Biochemist: The target is the tail fiber assembly protein from Pectobacterium zantedeschiae.

Target sequence: MGKWVTDLEAQRQTLIVNKKSELNTRLSQASERIQVLSDAIELNLATEEEKNELKAWRNYRLQLSRVDINSEQFVFPDIPSLA

Starting minibinder sequence: DKDDDDDDDDDDEKRLLLRILLQIMLLLNQMIQFLQSIELQITEQIEQQRQHGGGGDDAIKRLRRRRKMVRKAIKVLQQVMKFVNEMSQAVLSS

Modelled complex:
């Protein structure tokens, strides 16, 4: 009885660790892409596609900031397409 | 005469150098983005193995080793990116 409860809690903690690692990677990905696209715009070297991509990545980063990784209903937003 | 020549050459050289450095940073960022997508795929595979109990501990250990290698590659490219960014700042300050 006690071992089965401990196993479920260990599985839950492993899931939370993996989700936190995934969140951190997604935040790094978004912030780095936003910075490069912002630099391109400031230097007047950005294409229209890159300007639109910046908007999508900023929205994605905002959605990531609102994520609760402890929620049972947690779903990551989709990564913006890089077509 | 001599004022026109000096101003145009300096501005054109700086603009060309900044454009080259930006293109390098865009390429490095694409490479980092690709590797980060692979890291996310490996993390999802680890989660699937843990949820379903398939593959056992050896499969998860192999996946974690691959993710560690991908993370090392990302870190190296991020260091190169930092160096290129420092070069861009030096050009702007010259």

Structural biologist: The structures and binding effects we discuss are all computed predictions, not experimental measurements.

Biochemist: What does E39D+R71M do to the starting binder?

Structural biologist: It is predicted to impair binding severely. Binder E39, on the first helix, hydrogen-bonds to target T25, and binder R71, on the second, to target S21. A shorter aspartate and a nonpolar methionine might lose those bonds, but the candidate cannot be placed reliably, so neither substitution can be singled out.

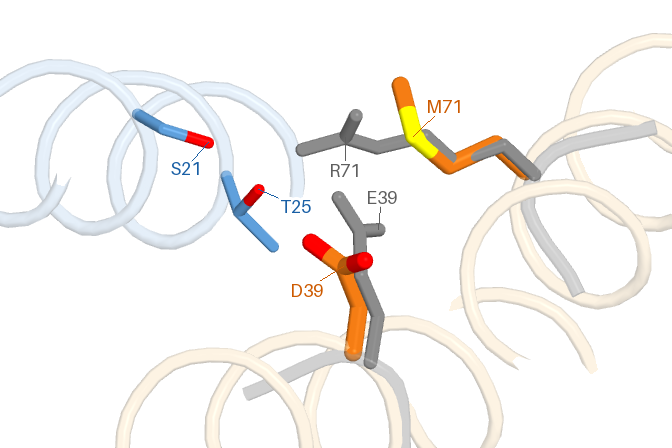
E39D+R71M overlaid on the earlier pose, with old side chains gray, new ones orange, and target S21 and T25 blue. In every panel, a dashed line is a polar contact in that particular model; the description keeps to bonds found in a majority of the models.

Biochemist: How about I32R+Q33L?

Structural biologist: Predicted affinity decreases sharply, and no dependable binding arrangement emerges. Binder I32 only grazes target E32, but Q33 hydrogen-bonds to both the backbone and side chain of target Q29. Leucine's side chain cannot make those bonds, which may be part of the cost.

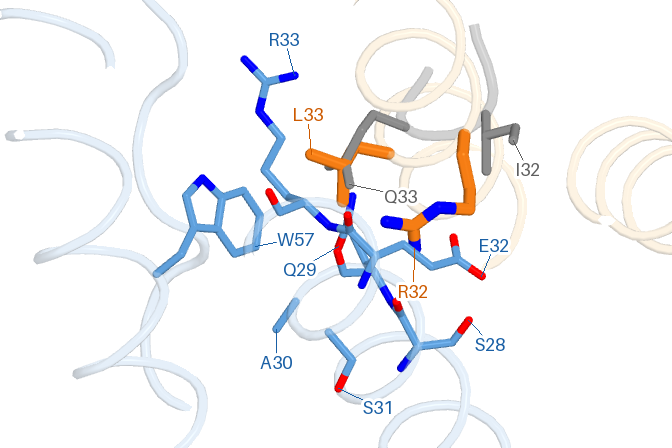
I32R+Q33L overlaid on the earlier pose, near target Q29, E32 and R33.

Biochemist: And R50A+R71Y?

Structural biologist: That candidate is far less likely to bind, by the model. Binder R50 has no stable partner to lose, while R71 bonds to target S21. Two positive charges go at once, and with the new placement uncertain, the cause stays open.

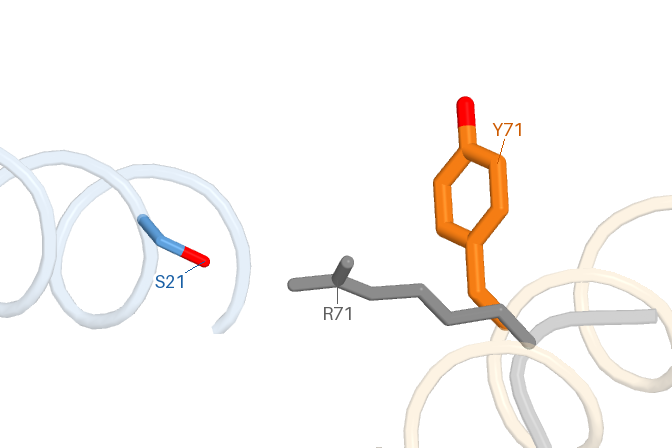
R71Y overlaid on the earlier pose, beside target S21.

Biochemist: What happens with R19Y+L40K?

Structural biologist: The pair is computed to be highly unfavorable, with no trustworthy pose. Binder R19 rests against L45 in a target loop, and binder L40 against target E22, T25 and R26. Leucine probably suits the carbon-rich parts of those polar side chains, where a charge could be awkward, though R19Y may also contribute.

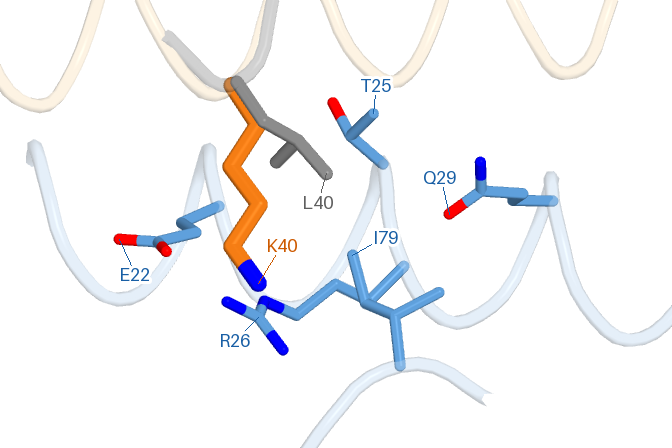
L40K overlaid on the earlier pose, among target E22, T25 and R26.

Biochemist: What about R71F alone?

Structural biologist: It is predicted to be harmful. The hydrogen bond to target S21 disappears, and the binder sits differently, with the phenylalanine against target S31 and E32. The arginine may help position this starting design.

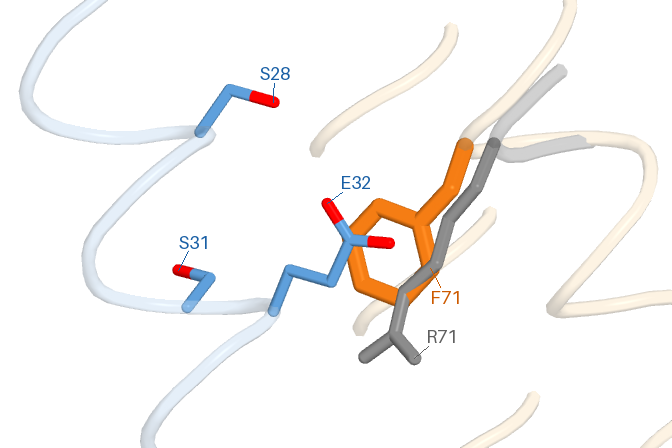
R71F near target S28, S31 and E32, with the old binder overlaid on the new pose.

Biochemist: How does L26V+Q36D fare?

Structural biologist: Predicted affinity decreases greatly, and the binder's placement becomes unclear. Binder L26 ordinarily touches target V36, while binder Q36 hydrogen-bonds to target S28 and E32. Valine may be too short for the first contact, and aspartate could repel E32.

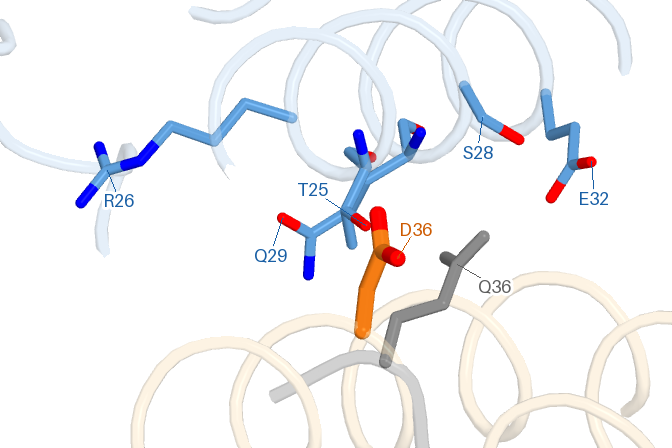
Q36D overlaid on the earlier pose, facing target T25, S28, Q29 and E32.

Biochemist: And Q36Y?

Structural biologist: It is predicted to improve binding greatly, and becomes the current lead. The tyrosine lies along target T25, S28, Q29 and E32, keeping a hydrogen bond to E32. The bond to S28 goes, as does binder Q33's packing against target Q29. A broad ring with a polar tip apparently more than compensates by covering successive turns of the target helix.

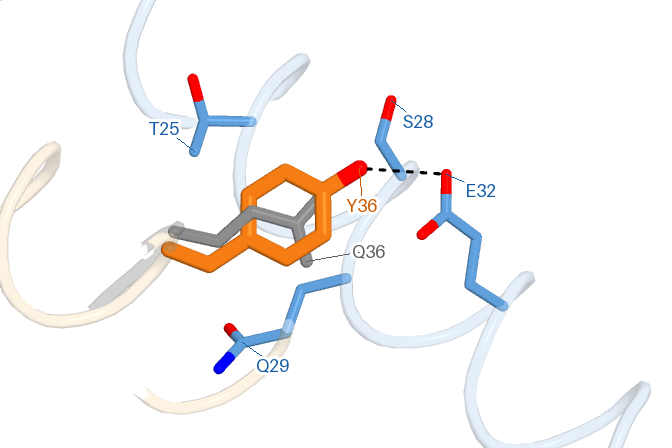
Q36Y with target T25, S28, Q29 and E32.

Biochemist: What does L40I+R50L do to that lead?

Structural biologist: The model makes it much less likely to bind and gives no reliable pose. In the lead, binder L40 meets target E22, T25 and R26, and binder R50 now reaches target T14. Both substitutions alter a contact, so either could be responsible.

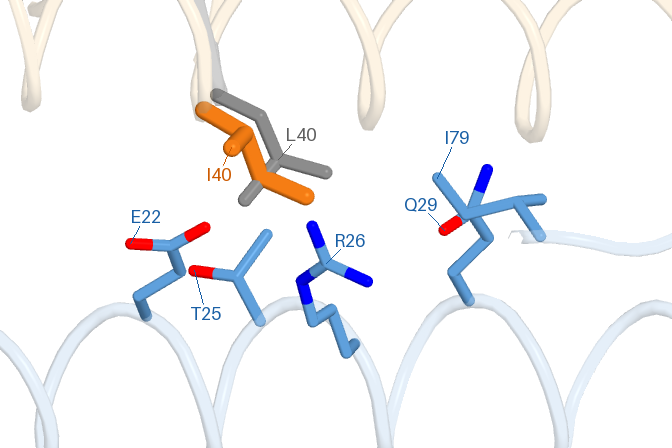
L40I overlaid on the earlier pose, near target E22, T25 and R26.

Biochemist: What about L18A?

Structural biologist: It is computed to be unfavorable. Binder L18 only brushes target L45, and alanine keeps no lasting contact. Hydrophobic bulk at this edge may matter, although so light a contact is an incomplete explanation.

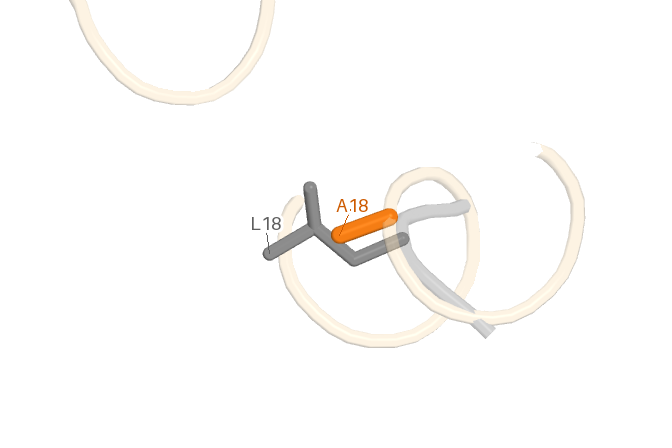
L18A on the binder, with no target residue near enough to draw.

Biochemist: And S37N+G56A?

Structural biologist: Predicted affinity increases, and both substitutions join the current lead. Binder S37 has no consistent partner in the Y36 design, whereas the longer asparagine hydrogen-bonds to target Q29. Position 56 makes no steady contact either way, but alanine could stabilize the binder's second helix. Their contributions cannot be separated.

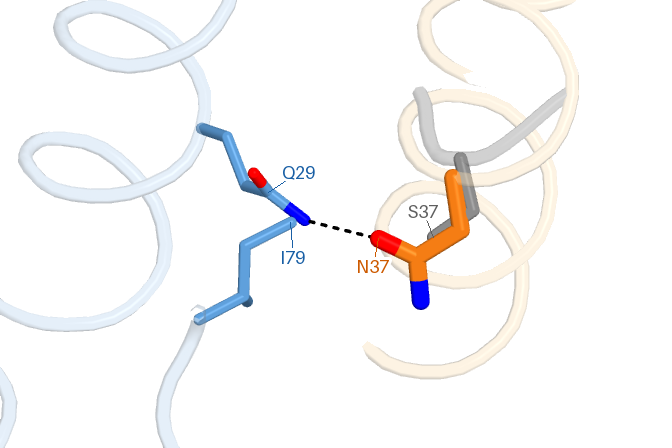
S37N with target Q29 and I79.

Biochemist: What does L40I do by itself?

Structural biologist: It is predicted to be very harmful. Isoleucine still meets target E22, T25 and R26, but the binder shifts. Branching nearer the backbone may fit this particular lead poorly; the contacts alone do not explain the loss.

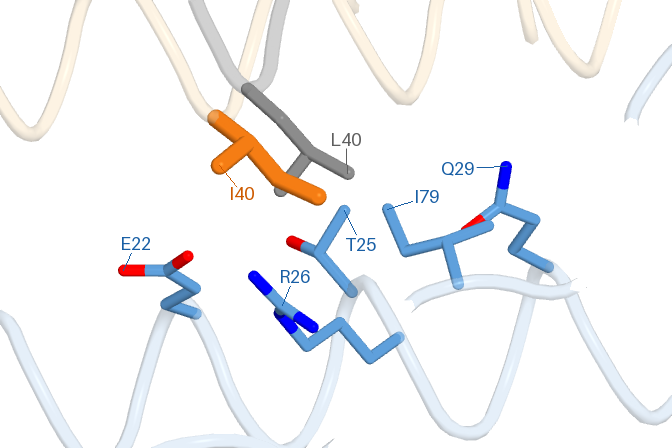
L40I with target E22, T25, R26, Q29 and I79.

Biochemist: How about L26F?

Structural biologist: This candidate is much less likely to bind, by the model. Leucine's contact with target V36 is lost, and the binder adopts another pose, where phenylalanine merely skims target N18. The ring may be too bulky for the original site.

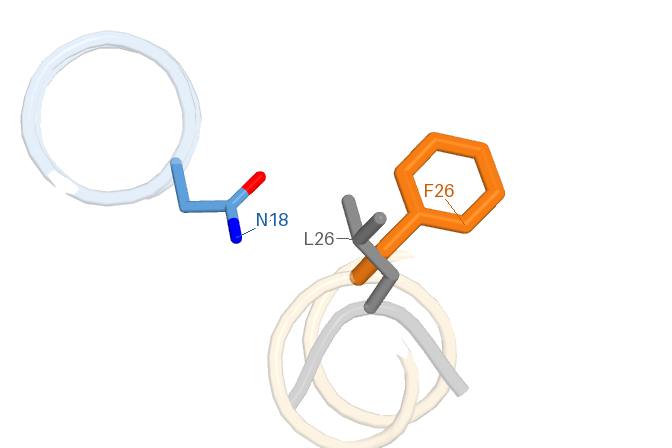
L26F near target N18, with the old binder overlaid on the new pose.

Biochemist: And Q33S+Y36N?

Structural biologist: Together they are predicted to impair binding heavily. Binder Q33's bonds to target Q29 vanish, along with the tyrosine's broad packing. In a rearranged complex, the serine scarcely reaches target N24 and the asparagine bonds to target S28. Shortening both central side chains probably removes much of what aligns the helices.

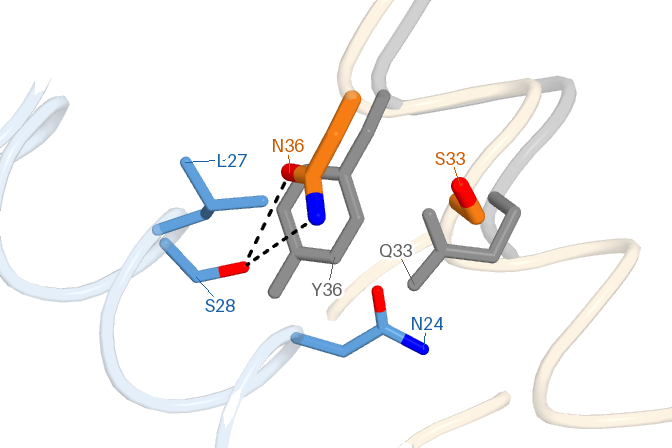
Q33S+Y36N near target N24, L27 and S28, with the old binder overlaid on the new pose.

Biochemist: What comes of M25K+E39A?

Structural biologist: The pair is predicted to be helpful and is carried into the current lead. Binder M25 hardly contacts target V36, whereas lysine forms a salt bridge with target D39. Alanine gives up the hydrogen bond to target T25, and binder L18 gains packing against target L43. The charge pairing is a plausible source of the gain, but is not isolated here.

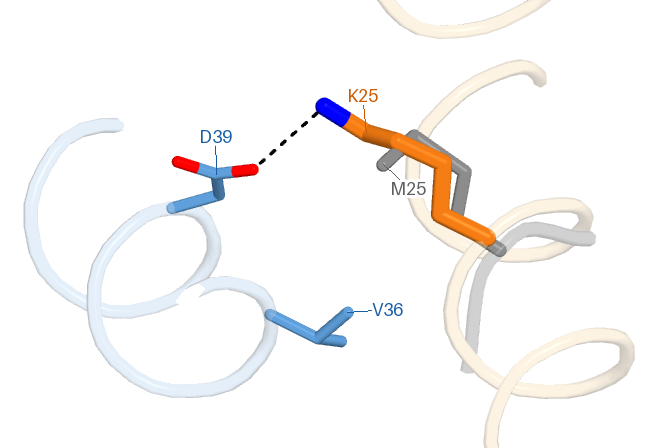
M25K with target V36 and D39.

Biochemist: What about L40I+E47S?

Structural biologist: Predicted affinity is essentially unchanged, so the lead stays. Isoleucine keeps leucine's partners and adds target I79, while serine drops faint contacts with target L15 and N18. Binder E44 also gains a salt bridge to target R26. The cost of isoleucine seems to depend on context, perhaps on E47S or the newer lead.

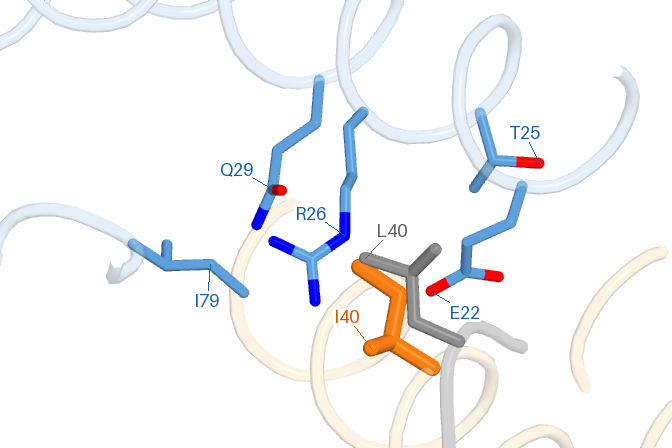
L40I among target E22, T25, R26 and I79.

Biochemist: And T43Q+E47S?

Structural biologist: They are predicted to be harmless, without enough benefit to be kept. Binder T43 lightly touches target N18 and E22, while glutamine hydrogen-bonds to target T25. The serine just grazes target N18, to which binder R50 now bonds. Such bonds may gain little because they replace bonds to water.

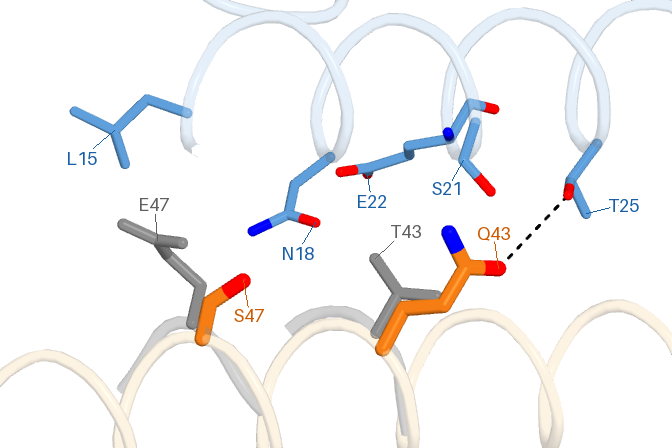
T43Q+E47S with target L15, N18, E22 and T25.

Biochemist: How does R19Q fare?

Structural biologist: It is about as likely to bind, by the model, and the lead is unchanged. Glutamine lies against target L45 as arginine does, suggesting that this contact uses the side chain's carbon stem more than its charge.

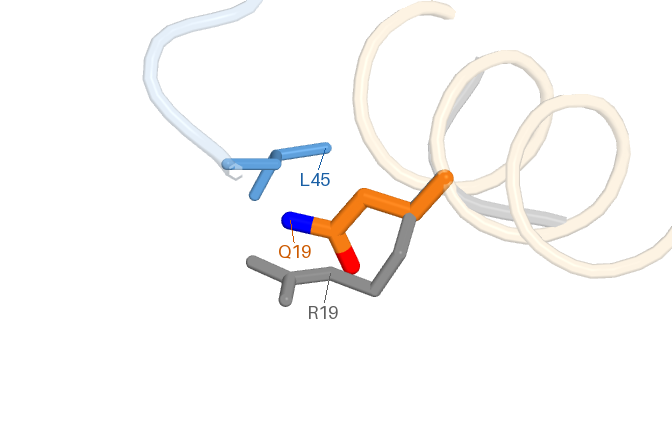
R19Q beside target L45.

Biochemist: What about Q51L+R71F?

Structural biologist: The combination is computed to be roughly neutral and is not adopted. Binder position 51 has no persistent contact before or after. Phenylalanine trades the bond to target S21 for packing against target T25, and binder N29 gains a bond to the backbone of target E32. Since R71F is predicted to harm the starting design, the lead's added contacts may make the arginine less necessary, though Q51L could play a part.

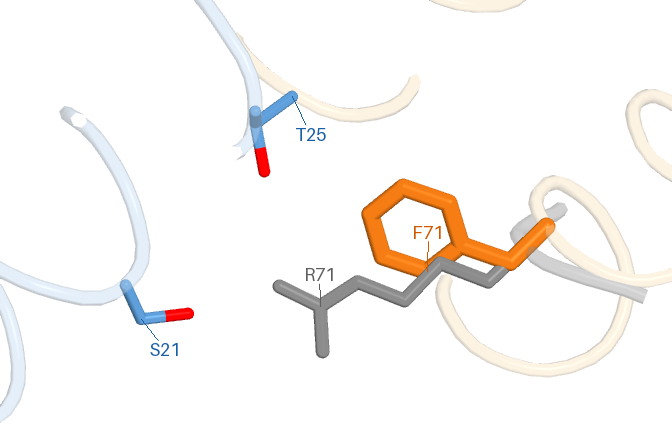
R71F with target S21 and T25.

Biochemist: Which design comes out best overall?

Structural biologist: The one carrying M25K+Q36Y+S37N+E39A+G56A. By the model, it is far more likely to bind than the start, and its interface is confidently predicted.

Its sequence: DKDDDDDDDDDDEKRLLLRILLQIKLLLNQMIQFLYNIALQITEQIEQQRQHGGGADDAIKRLRRRRKMVRKAIKVLQQVMKFVNEMSQAVLSS

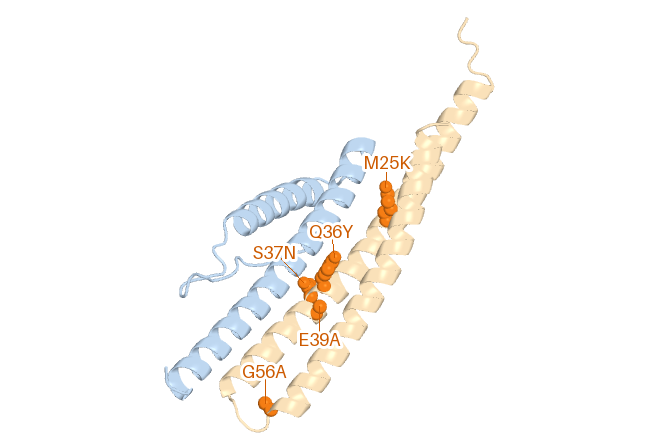
The whole final complex, with the target pale blue, the binder pale orange, and side chains that differ from the start as orange spheres.

Biochemist: So what does this target want from a binder?

Structural biologist: The predictions favor a binder helix running along the target helix from about E22 to L43. At the center, they favor tyrosine at binder position 36, covering target T25, S28, Q29 and E32; this is the one gain traceable to a single substitution. Around it belong amide side chains, with binder Q33 and N37 bonding to target Q29, and binder N29 to target R33.

Toward one end, the favored design sets binder L18, L22 and L26 against the hydrophobic patch of target V36, A40, L43 and L45, with a positive charge at binder position 25 facing target D39. Toward the other, leucine is the safest choice at binder position 40. From the second helix, binder Q78 and R71 bond to target E32 and S21, respectively.

The predictions argue against trimming binder L18 to alanine, enlarging L26 to phenylalanine, or shortening positions 33 and 36 together. Paired substitutions also cast doubt on leucine at 33, aspartate at 36 and lysine at 40. Binder position 19 accepts glutamine, while L40I and R71F are tolerated only in some backgrounds, so each needs judging in the design that will carry it.